The target is a YlmC/YmxH family sporulation protein from Bacillota, possibly a single domain of it. Its binding site spanned several strands and neighbouring loops, mixing aliphatic side chains with charged ones. All structures and effects on binding described here were computed, not measured.

Target sequence: MRICSVNELKNKEVINLCDGSRLGYVSDIEIDLDCGSVISLLVPGDARLFSFGKCELIRVLWCDIERIGDDVILVRKQLPSGELNGDNRNKR

Starting binder, a 91-residue minibinder: SEEEAGRRIARPMAQIVGPLGKERVELLRRVMEALTEGLSEREREIYRRAFERALRRLREEYPGEEPSEEVEDRAADIFAEEKRRLREEAQ

Binder helix 2 supplied most of the initial contacts. Its Leu27, Val31 and Leu35 together covered target Ile15 and Leu74, while its Arg30 formed salt bridges with target Glu13 and Asp71. Every mutation below was made in the binder, on the running best, which at first was this design.

Once Arg24→Met + Glu72→Asp was introduced, the binder was predicted to grip the target more loosely, and the mutant was dropped. Arg24 had hydrogen-bonded to the backbone of target Gly20, which methionine's side chain cannot do; binder Glu72 had no stable contact. The mutant could not be docked reliably, so that explanation remained an inference.

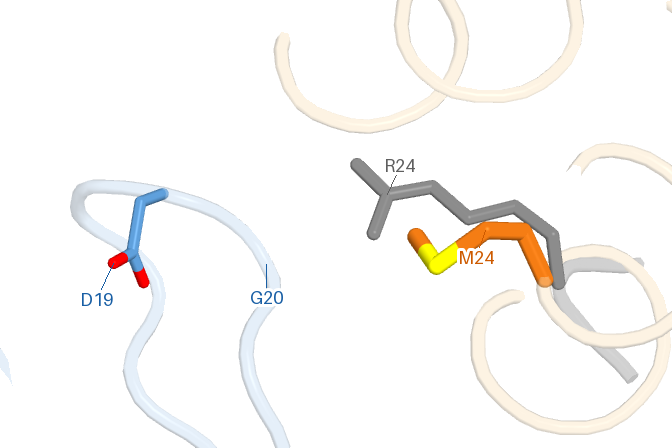
Arg24→Met beside target Asp19 and Gly20, with the old side chain gray, the new one orange and target residues blue. These views use one predicted model apiece and draw its polar contacts as dashes; a bond that most other predictions lack is treated as absent in the text.

With Leu27→Ile + Ala34→Asp in place, the binder fell far behind in the prediction, with no dependable placement. Leu27 had rested against target Ile15 and Arg22, and Ala34 had grazed target Val72 and Leu74. A carboxylate beside those nonpolar residues may have been costly, as may the altered branching at position 27.

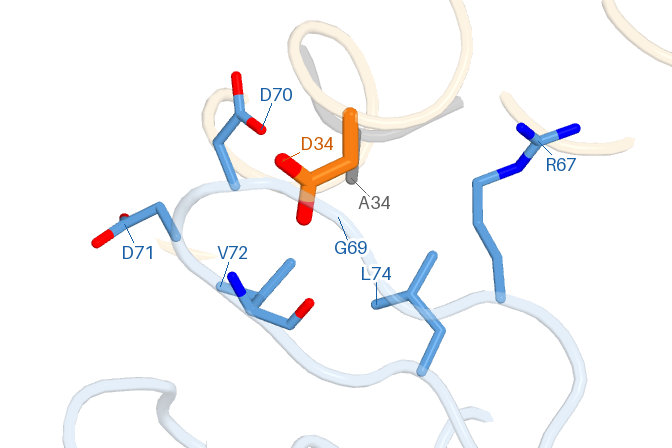
Ala34→Asp, laid onto the earlier pose, near target Arg67, Val72 and Leu74.

The Arg8→Lys + Glu37→Asn mutations compromised predicted affinity and left the docking uncertain. Arg8, in helix 1, had formed a salt bridge with target Glu66. Glu37, in the loop after helix 2, had lain against target Gly69 and hydrogen-bonded to the Asp70 backbone, which the shorter asparagine might not reach.

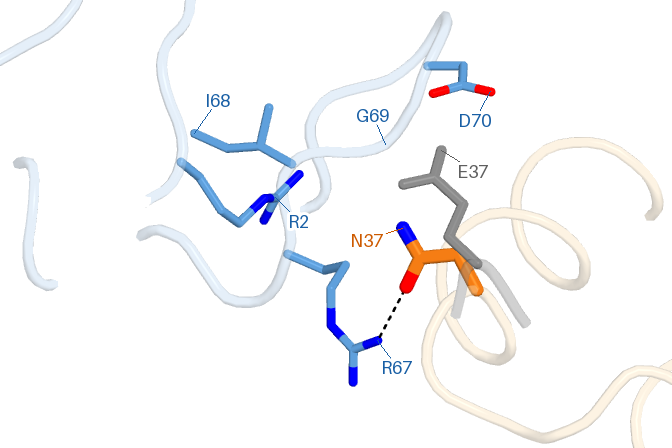
Glu37→Asn near target Arg67, Gly69 and Asp70.

Once Arg30→Gln + Ala34→Val was made, the modelled grip became far looser, and no trustworthy pose emerged. Neutral glutamine could not replace Arg30's two salt bridges, a plausible cost, although the valine's share was not separable.

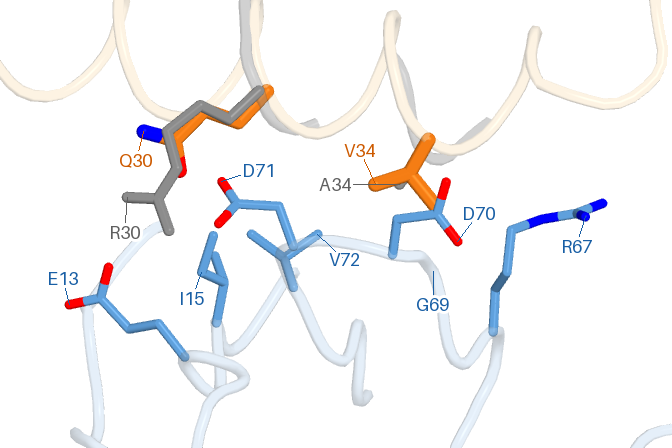
Arg30→Gln + Ala34→Val, laid onto the earlier pose, near target Glu13, Asp71 and Val72.

With Pro19→Met + Glu37→Ala, the binder was computed to underperform badly, and its position was unresolved. Alanine lacks the carboxylate that could accept a hydrogen bond from the target's Asp70 backbone. Binder Pro19 made no steady contact, but may have shaped its own loop.

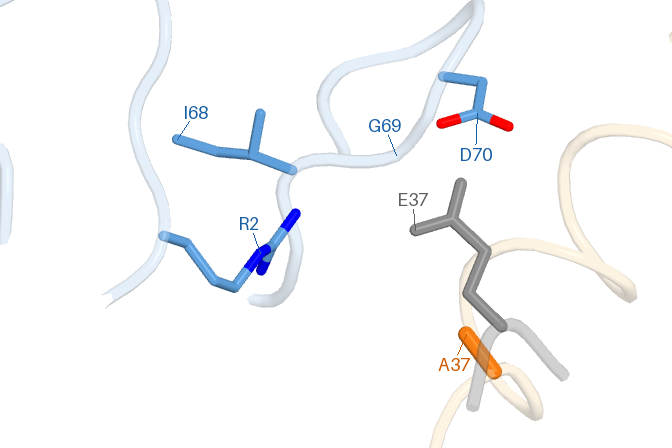
Glu37→Ala beside target Gly69 and Asp70.

The Leu28→Met + Ala34→Thr mutations boosted predicted affinity, and this mutant became the running best. Position 28 stayed out of contact, whereas Thr34 nestled against target Arg67, Val72 and Leu74, which alanine had only brushed. Binder Val31 also reached target Leu17 and binder Leu35 reached target Arg67, although Arg30 left target Val72. Threonine probably filled a small gap without adding charge, but it was not tested alone.

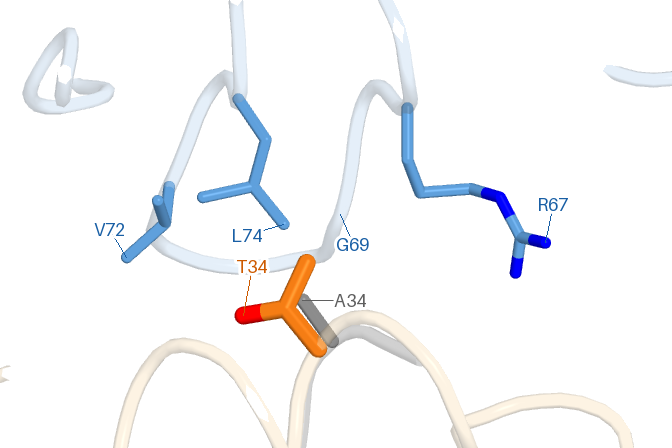
Ala34→Thr among target Arg67, Gly69, Val72 and Leu74.

Once Pro12→Gln + Glu37→Arg was added, the expected grip weakened greatly, with no credible docking. Pro12, in helix 1, had touched target Leu17, a nonpolar contact less suited to glutamine. Arginine might seem a natural partner for target Asp70, but it cannot accept a backbone hydrogen bond as glutamate can.

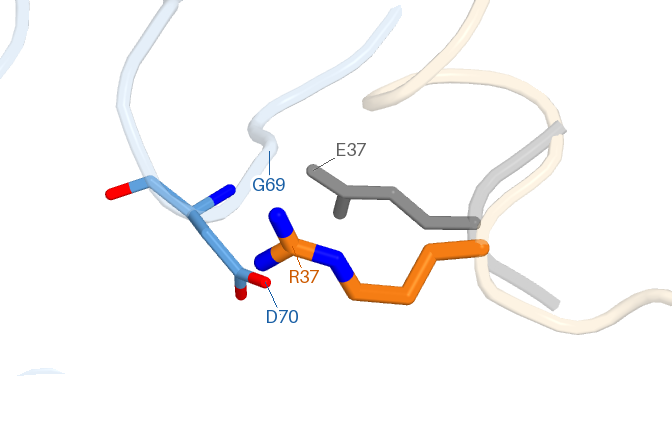
Glu37→Arg, laid onto the earlier pose, near target Gly69 and Asp70.

With Gln15→Leu + Leu39→Tyr, the binder was predicted to outbind the running best and replaced it. Gln15, in helix 1, had skimmed the target stretch from Leu17 to Gly20; leucine settled against Asp19 and Gly20. Binder loop position 39 made no lasting contact either way, so closer packing by Leu15 was the likelier, though unproven, cause.

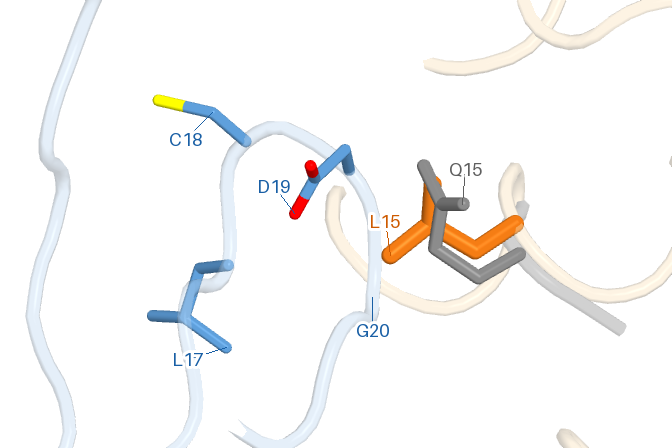
Gln15→Leu beside target Leu17, Cys18, Asp19 and Gly20.

The Ala10→Gly + Lys83→Ala mutations raised computed affinity, and both were carried forward. These positions, in helices 1 and 4, had no steady target contact before or after, and the salt bridge from binder Arg8 to target Glu66 disappeared. The contacts did not explain the gain.

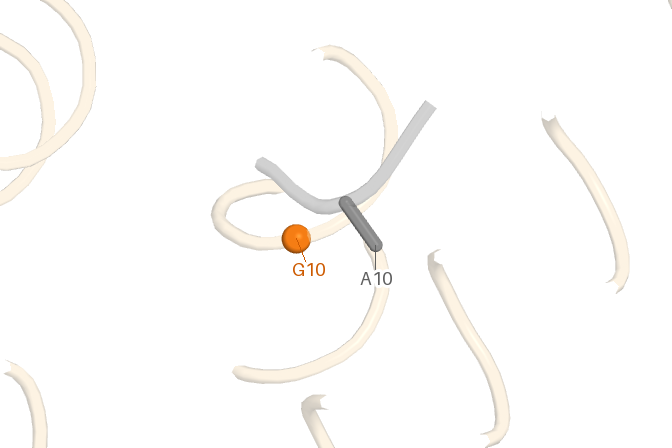
Ala10→Gly, with no target residue close enough to draw.

Once Ala5→Leu + Pro67→Ala was made, the predicted grip loosened. Neither binder position, one in helix 1 and one in a loop, engaged the target. Binder Arg11 and Arg24 even gained hydrogen bonds to the target backbone, and Val31 touched target Ile15, so the contacts gave no reason for the decline.

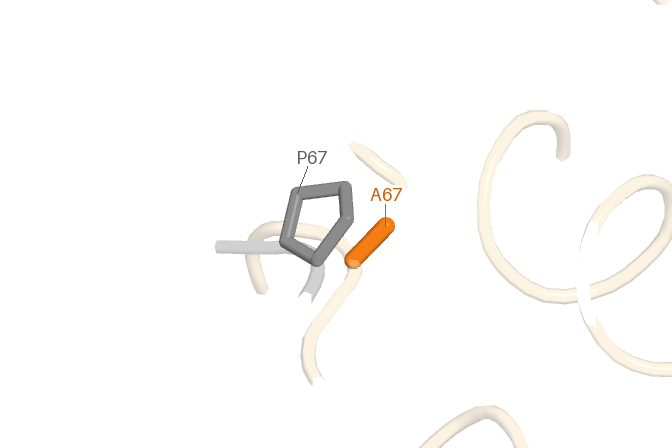
Pro67→Ala, with no target residue near enough to show.

With Arg8→Leu + Leu27→Arg, the binder roughly matched the running best in the model and was not adopted. Leu8 made no contact, removing a positive charge from near target Arg67. Arg27 kept leucine's contacts with target Ile15 and Arg22 and hydrogen-bonded to the Gly20 backbone, but brought like charge close to Arg22. Gains and costs may have cancelled.

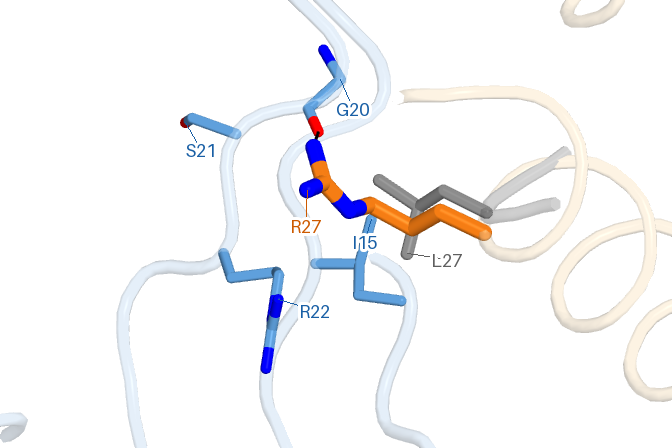
Leu27→Arg near target Ile15, Gly20 and Arg22.

The Gly18→Ala + Leu27→Arg mutations lowered predicted affinity. Arg27 made the same contacts as in the previous mutant, but the binder shifted, and its Glu23 gained a salt bridge with target Arg22. Ala18 made no steady contact; it may have strained a binder loop suited to glycine, or Leu8 may previously have offset a cost of Arg27.

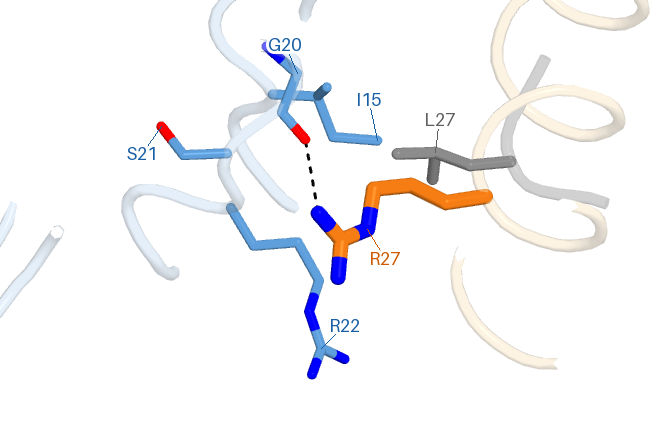
Leu27→Arg beside target Ile15, Gly20, Ser21 and Arg22.

Once Glu37→Gln + Glu72→Tyr was introduced, the computed grip was far weaker. Gln37 kept the contacts with target Gly69 and Asp70, including the hydrogen bond, and removed the like-charge pairing. It lost a backbone hydrogen bond to target Arg67, though binder Leu35 gained one. Tyr72, in helix 4, merely grazed target Leu17 and Cys18. Such modest changes hardly explained the drop, although a charged acceptor at position 37 may have mattered.

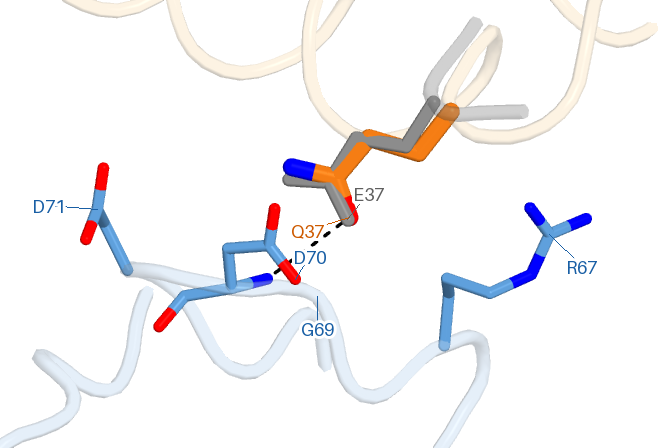
Glu37→Gln near target Arg67, Gly69, Asp70 and Asp71.

With Val31→Ile + Thr34→Ala, the binder was expected to underperform the running best. Ile31 added target Ile15 to valine's contacts with Leu17 and Leu74. Ala34 kept the backbone hydrogen bond to target Arg67 but lost threonine's contact with Leu74. This fitted a packing role for Thr34, without excluding crowding by isoleucine.

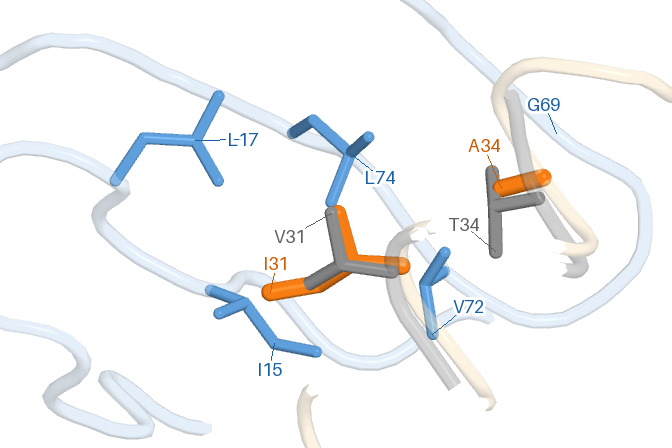
Val31→Ile + Thr34→Ala near target Ile15, Leu17, Val72 and Leu74.

The Gly18→Ser + Thr34→Glu mutations sharply reduced predicted affinity, leaving no reliable model of the complex. As with aspartate earlier, an acid at position 34 would probably sit poorly between target Leu74 and the acidic Asp70 and Asp71. Losing the binder's loop glycine could also have contributed.

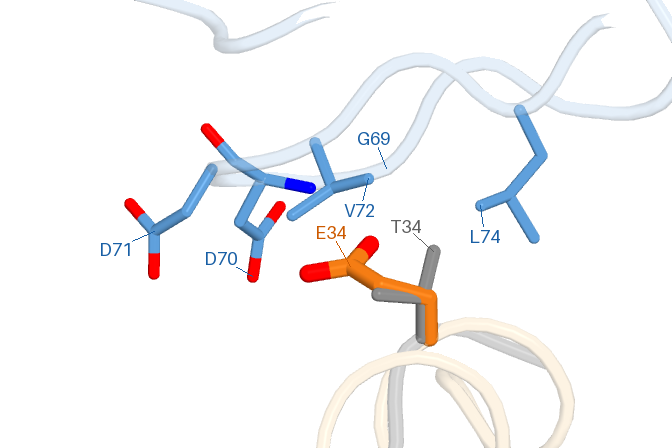
Thr34→Glu, laid onto the earlier pose, near target Asp70, Asp71, Val72 and Leu74.

Once Leu27→Lys + Glu37→Lys was made, the modelled grip slackened greatly and the binder could not be placed with confidence. Lys27 would bring positive charge toward target Arg22, and Lys37 could not accept the hydrogen bond from the target's Asp70 backbone. Since arginine had once been tolerated at position 27, position 37 was the stronger suspect.

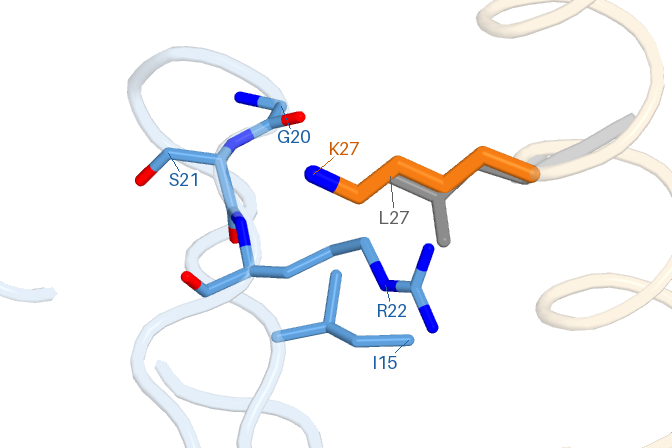
Leu27→Lys, laid onto the earlier pose, near target Ile15 and Arg22.

With Arg24→Ile + Arg30→Glu, the binder was predicted to fall far short, and its docking was doubtful. Arg24 by then only brushed target Asp19 and Gly20, but Arg30 still paired with target Glu13. Reversing that charge would presumably turn attraction into repulsion.

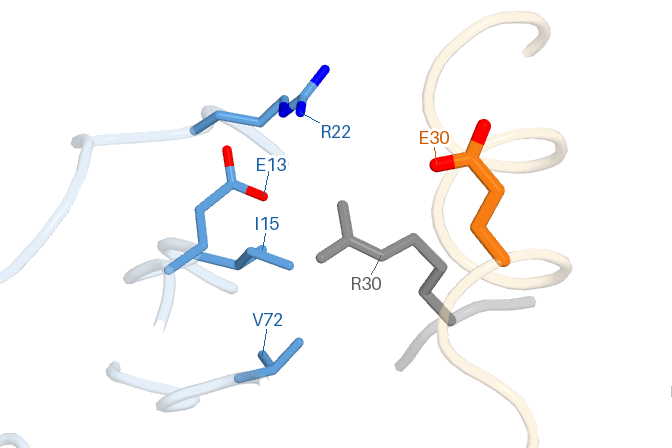
Arg30→Glu, laid onto the earlier pose, near target Glu13 and Arg22.

The Leu15→Ile + Glu72→Asp mutations severely compromised computed affinity, and the binder moved on the target. Leu15 had lain against target Asp19, whereas isoleucine only skimmed target Leu17, Cys18, Gly20 and Arg89. Binder Asp72 also grazed that arginine. Branching nearer the backbone may have spoiled the fit at position 15, though Asp72 had appeared in another weaker mutant too.

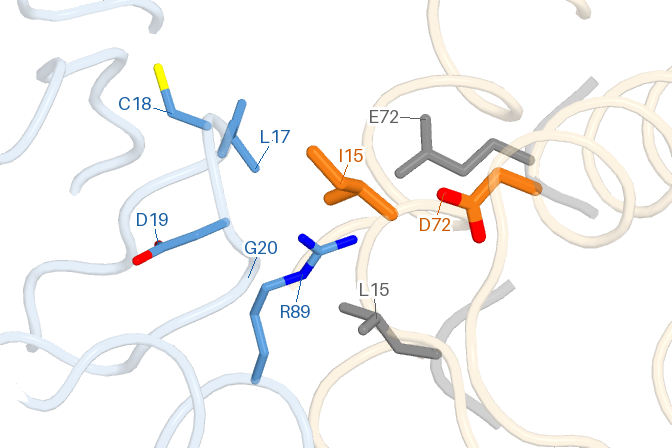
Leu15→Ile + Glu72→Asp, with the old binder laid onto the new pose, near target Asp19 and Arg89.

The best design overall carried Ala10→Gly + Gln15→Leu + Leu28→Met + Ala34→Thr + Leu39→Tyr + Lys83→Ala. It was predicted to bind far better than the start, with a confidently modelled interface.

Final sequence: SEEEAGRRIGRPMALIVGPLGKERVELMRRVMETLTEGYSEREREIYRRAFERALRRLREEYPGEEPSEEVEDRAADIFAEEARRLREEAQ

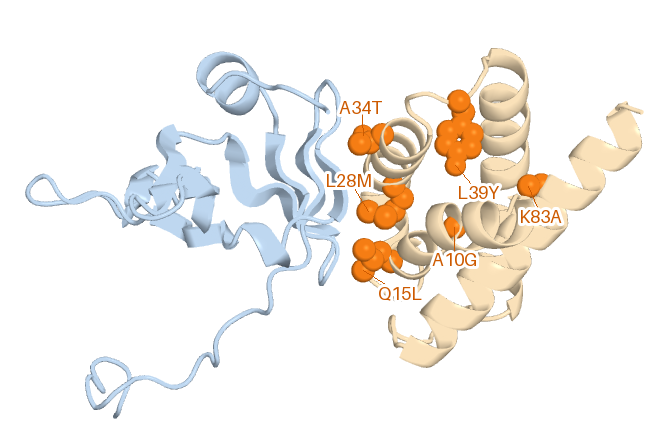
The final complex, with the target pale blue, the binder pale orange and side chains differing from the start as orange spheres.

Because mutations came in pairs, the preferences at single positions remained inferences. The predictions favored aliphatic side chains along binder helix 2, with Leu27 against target Ile15 and Arg22, Val31 against target Leu17 and Leu74, and Leu35 against that same Leu74. They also favored a small, uncharged threonine at binder position 34, touching target Leu74, and leucine at binder position 15, against target Asp19.

Among polar residues, they favored binder Arg30 opposite target Glu13, and binder Glu37 hydrogen-bonded to the backbone of target Asp70. Every mutant replacing Glu37 fared worse, despite the like charge beside it. The predictions argued against acids at binder position 34, loss of the positive charge at 30 and replacement of Gly18, and extra contacts alone did not reliably improve modelled binding.